The target is a peptide methionine sulfoxide reductase from Campylobacterota, and the binder is a nanobody.

Target sequence: MNDTEFYTKLLALPNGANDVRYLDKWYLLRKETLLDGKLLKVYAQELGGNDIISGNYYPTMKNGMLKPCEMSDKKVIDFVLHAKAI

Starting nanobody sequence, the first parent sequence: EVQLVESGGGLVQAGGSLRLSCVASGIIIKSRVMAWYRQPPGNERDWVATIVNDVTGYADSVKGRFTVSRDNAKNTLYLQMNSLEPEDTATYYCWDQELNIWGQGTLVTVSS

Modelled complex:
């Protein structure tokens, strides 16, 4: 995954628990920065629905390594690039 | 108290350039994750650009036209905006990730 855009957008999402808007739906996003920035954990749950976004991002491994939890890379990437925090 | 104060907004013709500044006080911005967002009239706040150390990233809509940078000696974050289009019209906000704080915003209006 080539992604200065993904990494920098992921950093631009607020840490901790925050409501975000994605595809005209609301999600509760939990973003944690761990290991002095070497691990960024992303978990988002659709409010009032069943959709889940989950993955770990390791920015210093092999030009950045995304490890989704039982979903495609594309699903996590699309969420991060298009979620709007307020 | 920590404050972020944006300036440099204004009216500019399409194709023009503008540089926004965000002066920080109460924190030292060196090495912090900071970003620019913008809110077009009647719309949600959109990510524009992020800087962390020497790494910068941009939304597709501004890539190649906008440059984020910082001057650590002046504790100031910049957004250089070139080749402006009417769709760039928005209030622009400076943001600090760690504290989750925003500036007051500076309005940029791009006329055709």
């Amino acid at each position: 995954m080539n992604d200065t855009e993904f990494y920098t957008k992921l950093l631009a999402l607020p840490n901790g628990a925050n409501d975000v808007r994605y595809l005209d739906k609301w999600y509760l996003l939990r973003k944690e920065t761990l290991l002095d920035g070497k691990l960024l954990k992303v978990y988002a749950q659709e409010l009032g629905g069943n959709d889940i976004i989950s993955g770990n991002y390791y920015p210093t491994m092999k030009n950045g390594m995304l490890k989704p939890c039982e979903m495609s890379d594309k699903k996590v990437i699309d969420f991060v690039l298009h979620a709007k925090a307020i | 108290e920590v404050q972020l104060v944006e300036s440099g907004g204004g009216l500019v013709q399409a194709g023009g350039s503008l540089r926004l500044s965000c002066v920080a006080s109460g924190i030292i911005i060196k090495s912090r994750v900071m970003a620019w967002y913008r809110q077009p009239p009647g719309n949600e706040r959109d990510w524009v650009a992020t800087i962390v150390n020497d790494v910068t990233g941009y939304a597709d809509s501004v890539k190649g036209r906008f440059t984020v940078s910082r001057d650590n000696a002046k504790n100031t974050l910049y957004l250089q905006m070139n080749s402006l289009e009417p769709e760039d019209t928005a209030t622009y906000y400076c943001w600090d990730q760690e504290l989750n704080i925003w500036g007051q915003g500076t309005l940029v209006t791009v006329s055709s």

Nothing here is measured at the bench: the structures and the effects on binding are all a model's predictions.

It is Trp95 to Phe whose consequences for binding are reported here: the model predicts that binding worsens greatly, and the parent sequence stays as it is. Trp95 (residues are numbered sequentially along each chain) lies in CDR3, where its side chain rests against Ala12 and Pro14 of the target. With Phe, the model no longer places the binder with confidence. Phe is smaller but still aromatic and nonpolar, so the contacts alone do not explain so large a fall.

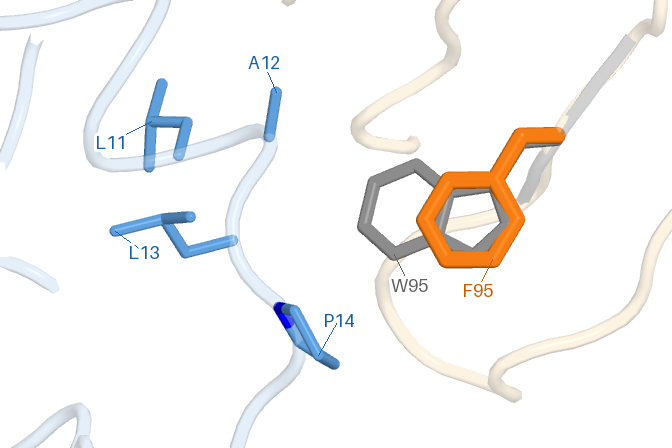
Trp95 to Phe, laid onto the pose of the earlier design, with the old side chain in gray, the new one in orange and target residues Leu11, Ala12, Leu13 and Pro14 in blue. Throughout, dashed lines are the polar contacts of just the one model drawn; the description keeps to bonds found in a majority of the models.

In the next trial the binder is altered by Ala59 to Arg, in CDR2. Its predicted grip on the target is thereby tightened, and Arg59 is carried into the parent sequence. Ala59 has no steady contact with the target; Arg59 comes lightly against the target's Glu5. The attraction between a positive and a negative side chain probably helps, although the modelled contact is slight.

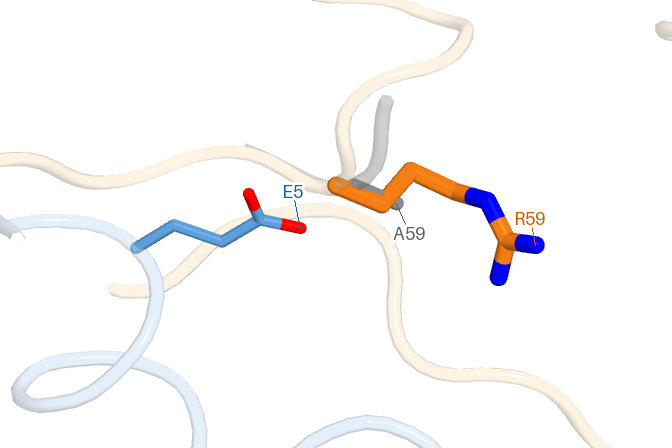
Ala59 to Arg, shown with Glu5 of the target.

Predicted binding to the target after Gln97 to Ser: greatly reduced, and the mutation is not kept. In the parent sequence, the side chain of Gln97, in CDR3, hydrogen-bonds to the backbone of the target's Leu11. Once Ser replaces it, the model finds no pose it trusts. Ser can also hydrogen-bond but is shorter, which may cost it reach; the contacts do not settle the matter.

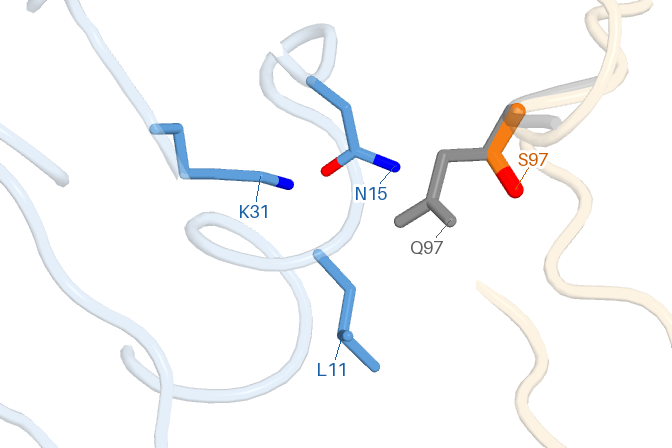
Gln97 to Ser, laid onto the pose of the earlier design, with Leu11, Asn15 and Lys31 of the target.

For Val33 to Lys, the model expects binding to fall steeply, and Val33 remains. This CDR1 residue sits against the target's Leu11, a contact between two nonpolar side chains. The variant has no reliable pose. Lys brings a positive charge to a greasy contact, and that mismatch is the likely reason.

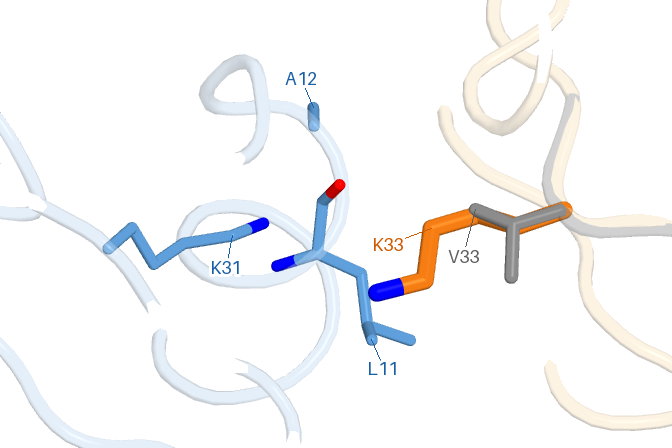
Val33 to Lys, laid onto the pose of the earlier design, with Leu11, Ala12 and Lys31 of the target.

It is through Gly57 to Asp that the binder is modified next, and its predicted affinity for the target falls far below that of the parent sequence, which is retained. Gly57, in CDR2, only grazes Thr4 and Thr8 of the target. With Asp the predicted placement becomes untrustworthy. Asp adds both bulk and negative charge where Gly has no side chain at all, and the site may tolerate neither.

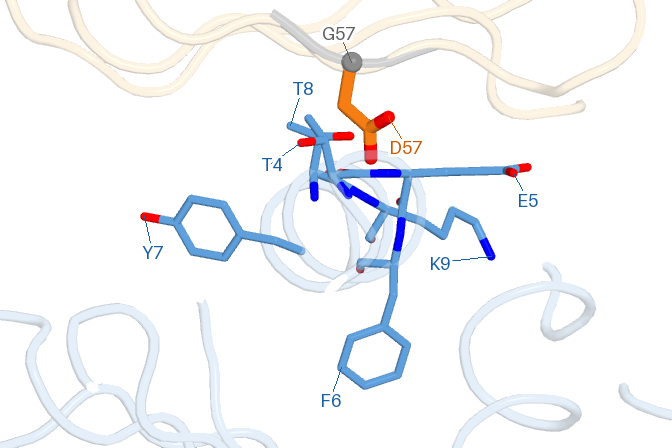
Gly57 to Asp, laid onto the pose of the earlier design, with Thr4, Glu5, Phe6, Tyr7, Thr8 and Lys9 of the target.

Two mutations are made together, Tyr58 to Asn in CDR2 and Asn100 to Lys in CDR3, and their predicted consequence is that binding worsens greatly. Neither is kept. Tyr58 lightly touches the target's Glu5 and Thr8, while Asn100 lightly touches Pro14 and Asn18. The pair leaves the model without a dependable pose. One mutation removes an aromatic ring and the other adds a charge, but this trial cannot say which does the harm.

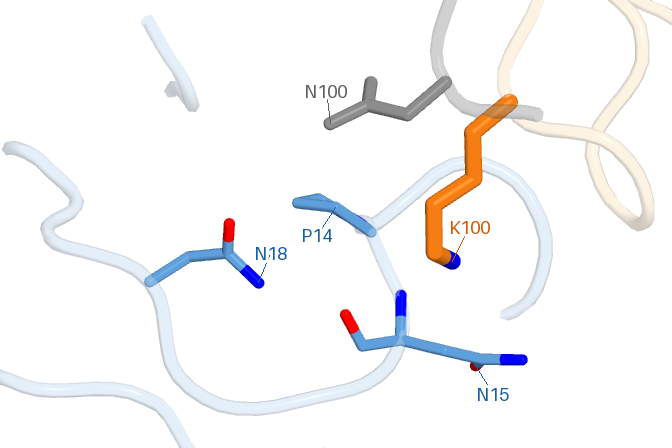
Asn100 to Lys, shown with Pro14, Asn15 and Asn18 of the target.

The binder is altered by Ala35 to Gln, in CDR1, together with Tyr58 to Phe, in CDR2. Its grip on the target is, by prediction, greatly loosened, and the parent sequence stands. Ala35 has a faint contact with the target's Ala12, and Tyr58 is again close to Glu5 and Thr8. No confident placement survives the change. Gln is larger and more polar than Ala, and Phe lacks the hydroxyl of Tyr; the two effects remain entangled.

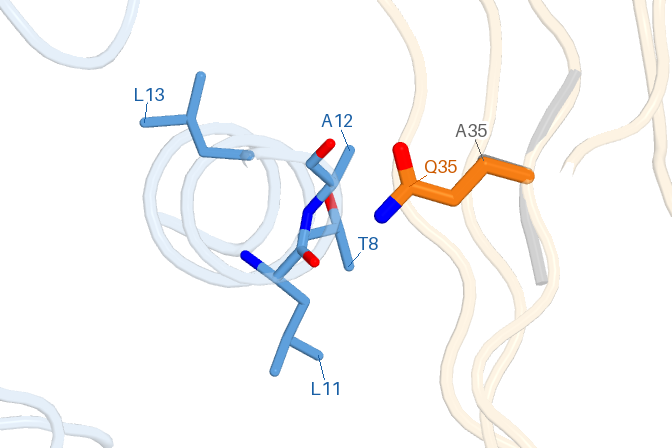
Ala35 to Gln, laid onto the pose of the earlier design, with Thr8, Leu11, Ala12 and Leu13 of the target.

Predicted binding to the target after Gln97 to Phe: greatly reduced, so Gln97 stays. Its side chain holds the backbone of the target's Leu11 by a hydrogen bond, and the model cannot place the Phe variant securely. The side chain of Phe is nonpolar and cannot replace that hydrogen bond, which probably contributes to the loss.

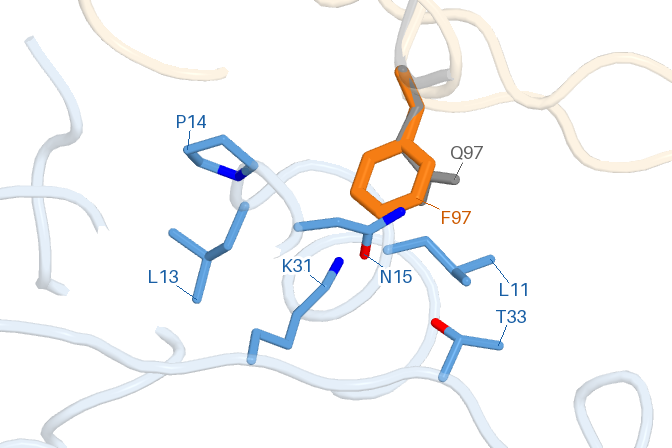
Gln97 to Phe, laid onto the pose of the earlier design, with Leu11, Leu13, Pro14, Asn15, Lys31 and Thr33 of the target.

For Arg59 to Asn combined with Trp95 to Ser, the model expects binding to fall by a wide margin, and both mutations are dropped. Arg59 lies lightly against the target's Glu5, and Trp95 covers Ala12 and Pro14. The double variant has no pose worth trusting. Asn gives up the positive charge and Ser the large aromatic surface, yet the shares of the two cannot be separated.

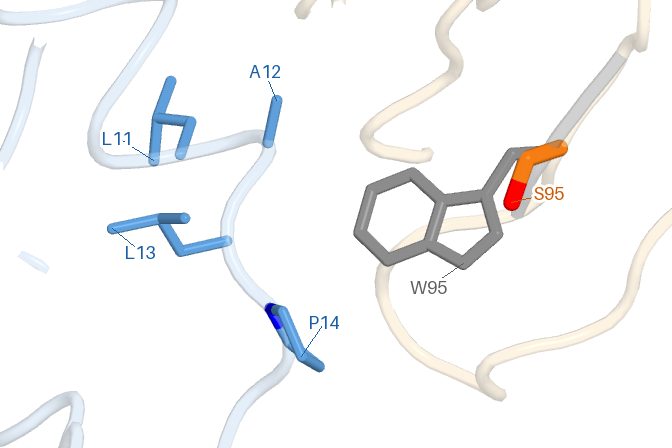
Trp95 to Ser, laid onto the pose of the earlier design, with Leu11, Ala12, Leu13 and Pro14 of the target.

It is through Val52 to Ala that the binder is modified, and its predicted affinity for the target rises. Ala52 joins Arg59 in the parent sequence. Val52, in CDR2, rests against the target's Leu11, whereas the smaller Ala52 only grazes it. A weaker contact accompanies a better prediction, so the contacts at this position do not explain the gain.

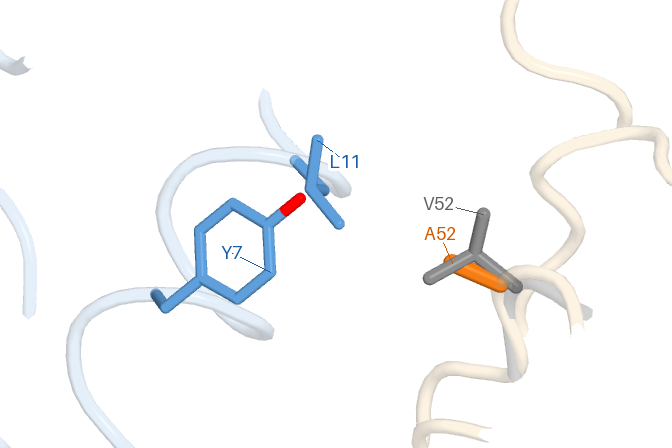
Val52 to Ala, shown with Tyr7 and Leu11 of the target.

The consequences reported next are those of Val55 to Leu and Gly57 to Tyr, both in CDR2: predicted binding worsens greatly, and neither mutation is adopted. Val55 lies against the target's Tyr7, and Gly57 skims Thr4 and Thr8. The modelled complex loses its confident arrangement. Both new side chains are larger, so crowding is a plausible cause, though not one that can be assigned to either residue.

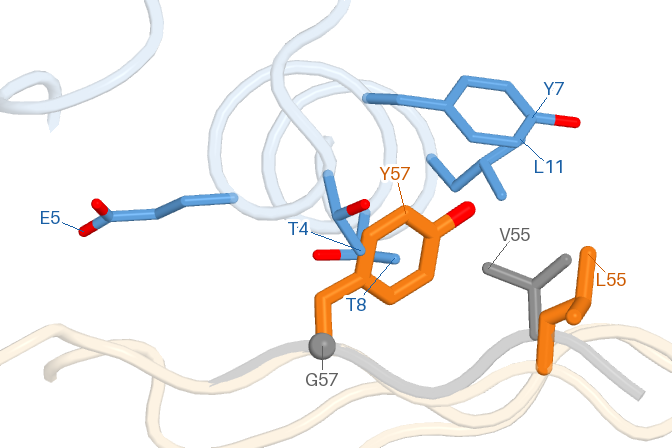
Val55 to Leu and Gly57 to Tyr, laid onto the pose of the earlier design, with Thr4, Glu5, Tyr7, Thr8 and Leu11 of the target.

The binder is altered by Gln97 to Ser, now in the presence of Ala52. Its grip on the target is, by prediction, kept about as it was, and the parent sequence retains Gln97. The hydrogen bond from Gln97 to the backbone of Leu11 gives way to light contacts with Leu11 and Asn15 of the target. With Val52 in place, the same mutation is predicted to be very costly; its effect therefore appears to depend on the surrounding sequence.

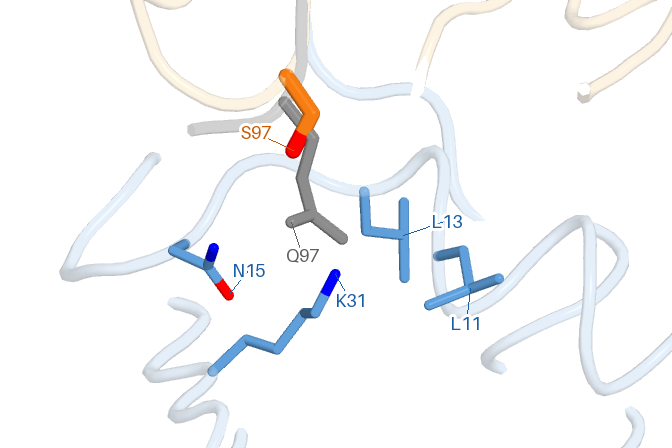
Gln97 to Ser, shown with Leu11, Leu13, Asn15 and Lys31 of the target.

Predicted binding to the target after Trp95 to Phe, likewise repeated beside Ala52: greatly reduced, and Trp95 is retained. Here Trp95 lies against Ala12, Leu13 and Pro14 of the target, and the Phe variant again has no trusted pose. Phe offers less surface to these residues, but that alone hardly accounts for the size of the drop.

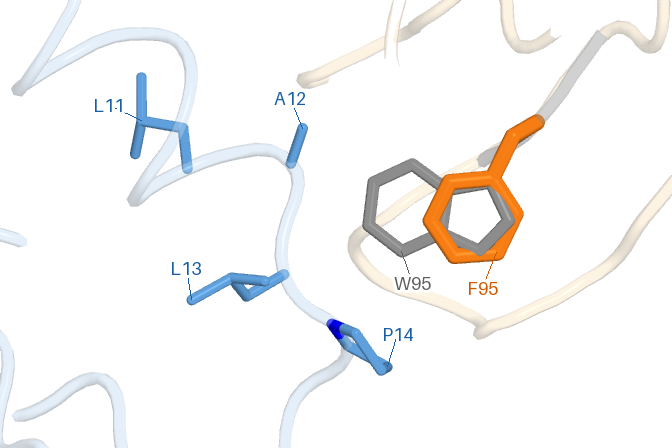
Trp95 to Phe, laid onto the pose of the earlier design, with Leu11, Ala12, Leu13 and Pro14 of the target.

For Val33 to Ala, the model expects binding to fall heavily, and the parent sequence keeps Val33. The Val side chain sits against the target's Leu11; with Ala, confidence in the pose is gone. Ala is nonpolar too but smaller, so lost contact with Leu11 is the likely reason.

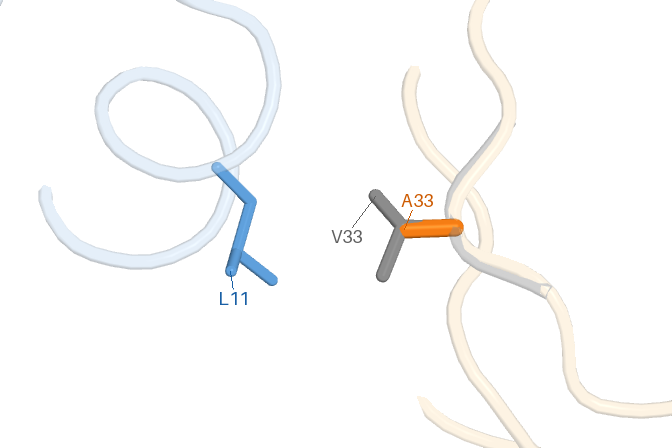
Val33 to Ala, laid onto the pose of the earlier design, with Leu11 of the target.

It is through Trp95 to Phe and Gln97 to Ser, made together, that the binder is modified, and its predicted affinity for the target rises. Both mutations enter the parent sequence. Phe95 keeps its contact with Pro14 but not those with Ala12 and Leu13. The side chain of Ser97 hydrogen-bonds to the backbone of Leu11 and touches Ala12, while its backbone pairs with that of Asn15. Elsewhere, the binder's Arg45 gains a backbone pairing with Ala85 and contacts with Ala85 and Ile86, while Trp47 loses Ala12. In the same parent sequence, Phe95 alone is predicted to be far worse and Ser97 alone about equal, so the gain belongs to the combination.

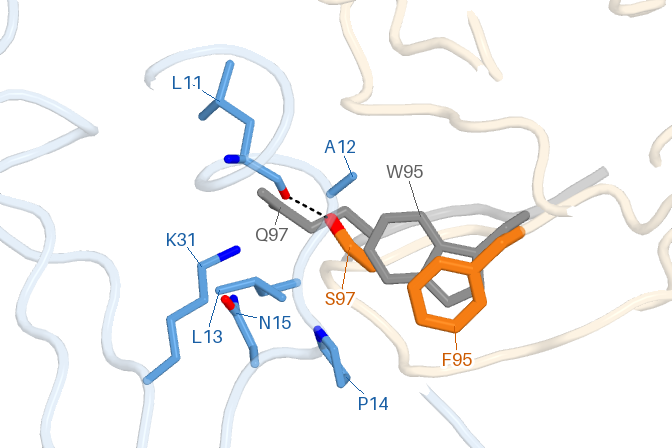
Trp95 to Phe and Gln97 to Ser, shown with Leu11, Ala12, Leu13, Pro14, Asn15 and Lys31 of the target.

Ser97 to Asn and Glu98 to Met, neighbors in CDR3, have this predicted consequence: binding worsens greatly, and both are discarded. Ser97 makes the contacts just described with Leu11, Ala12 and Asn15, and Glu98 brushes Asn15. The variant cannot be placed reliably. Asn is bulkier than Ser, and Met lacks the charge of Glu; either change, or both, may be responsible.

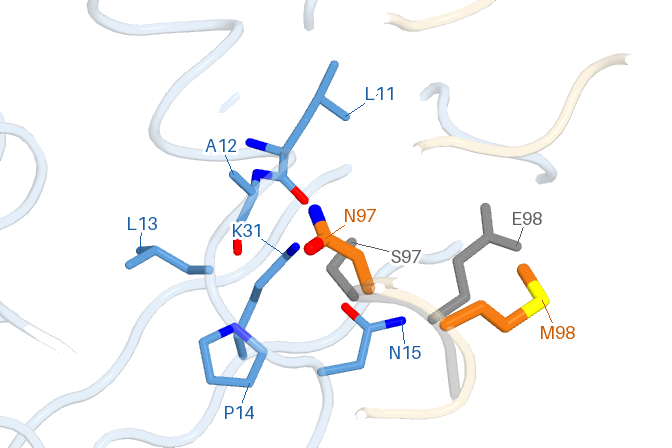
Ser97 to Asn and Glu98 to Met, laid onto the pose of the earlier design, with Leu11, Ala12, Leu13, Pro14, Asn15 and Lys31 of the target.

The binder is altered by Gly57 to Asp and Ser97 to Met. Its predicted grip on the target is greatly loosened, and the parent sequence is unchanged. Gly57 lies near Thr4 and Thr8, Ser97 against Leu11, Ala12 and Asn15, and the double variant yields no convincing pose. Asp57 alone is predicted to be very harmful in an earlier parent sequence, so the added effect of the larger, less polar Met remains unknown.

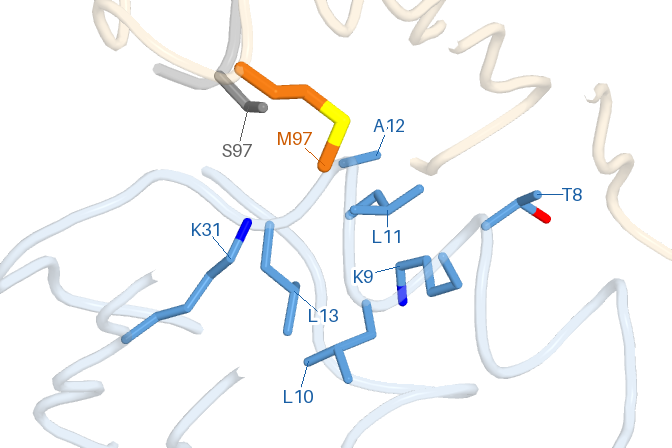
Ser97 to Met, laid onto the pose of the earlier design, with Thr8, Lys9, Leu10, Leu11, Ala12, Leu13 and Lys31 of the target.

Predicted binding to the target after Val33 to Ala, tried now beside Phe95 and Ser97: reduced, and Val33 stays. Ala33 only skims Leu11. The binder's Ala35 and Trp47 gain contact with Ala12, and Val55 with Tyr7, but Arg45 loses its backbone pairing with Ala85 and its contacts with Ala85 and Ile86. The smaller side chain at position 33 probably weakens the hold on Leu11, and the new contacts do not make up for it.

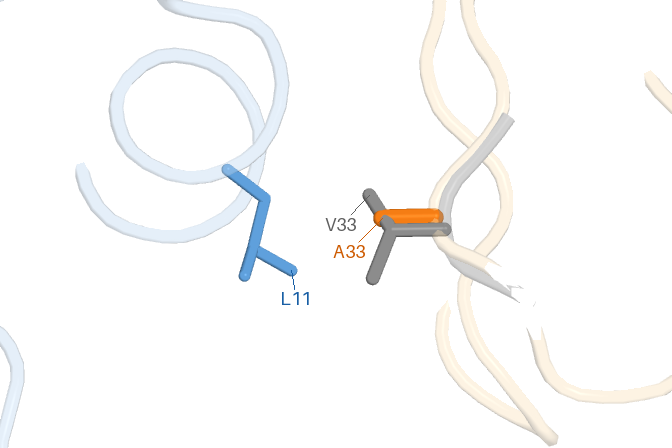
Val33 to Ala, shown with Leu11 of the target.

For Thr50 to Ser, in CDR2, the model expects binding to fall greatly, and Thr50 is kept. Ser50 preserves both the side-chain hydrogen bond to the backbone of Thr8 and the contact with Thr8 itself. Elsewhere, Arg45 loses its contact with Ala85, and Asn100 exchanges a hydrogen bond to Asn18 for one to the backbone of Asn15 and a contact with Pro14. Ser lacks the methyl group of Thr, but these modest shifts do not explain so large a loss.

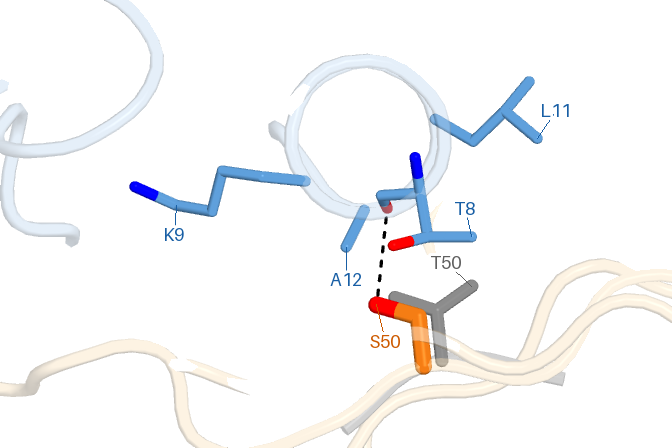
Thr50 to Ser, shown with Thr8, Lys9, Leu11 and Ala12 of the target.

The best design overall is thus the parent sequence carrying Ala52, Arg59, Phe95 and Ser97, and it is predicted to bind far better than the starting nanobody.

Final nanobody sequence: EVQLVESGGGLVQAGGSLRLSCVASGIIIKSRVMAWYRQPPGNERDWVATIANDVTGYRDSVKGRFTVSRDNAKNTLYLQMNSLEPEDTATYYCFDSELNIWGQGTLVTVSS

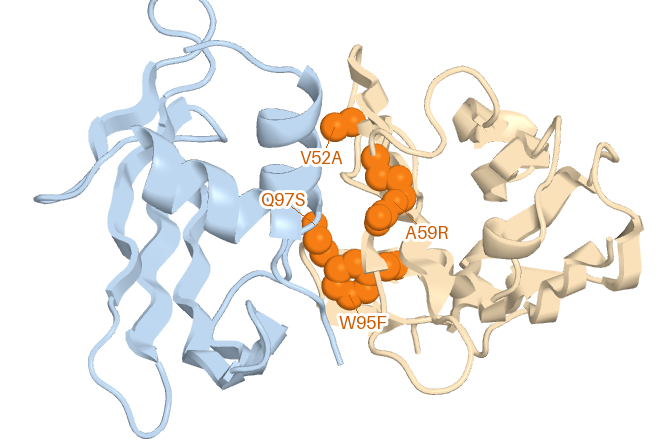
The whole final complex, with the target in pale blue, the binder in pale orange and the side chains that differ from the start as orange spheres.

Taken together, the predictions favor a binder that meets the target's Leu11 with a nonpolar side chain of sufficient size at position 33: Val is preferred, and both Ala and Lys are worse. Position 97 favors a small or hydrogen-bonding polar residue that can hold the backbone of Leu11. Phe fails there alone, while Asn and Met fail only in company with other mutations. Position 95, facing Pro14, appears to want an aromatic residue, but Phe succeeds only alongside Ser97, and Ser is tested only together with Asn59. The two positions are best chosen as a pair.

In CDR2, Thr50 is favored beside Thr8, Ala is preferred to Val at position 52, and Arg59 suits the neighborhood of Glu5. Gly57 is best left alone: Asp is harmful by itself, and Tyr fails together with Leu55. Changes at positions 35, 58, 98 and 100 appear only in failed pairs, so caution there is reasonable but unproven. The framework also contributes, with Tyr37 bonded to the backbone of Ala12, Glu44 paired with Arg21 and Arg45 lying along Ala85 and Ile86; none of these is mutated, so their importance is inferred from contacts alone. What the predictions advise against is charge against Leu11, added bulk at Gly57, and the assumption that a mutation which fails in one parent sequence must fail in the next.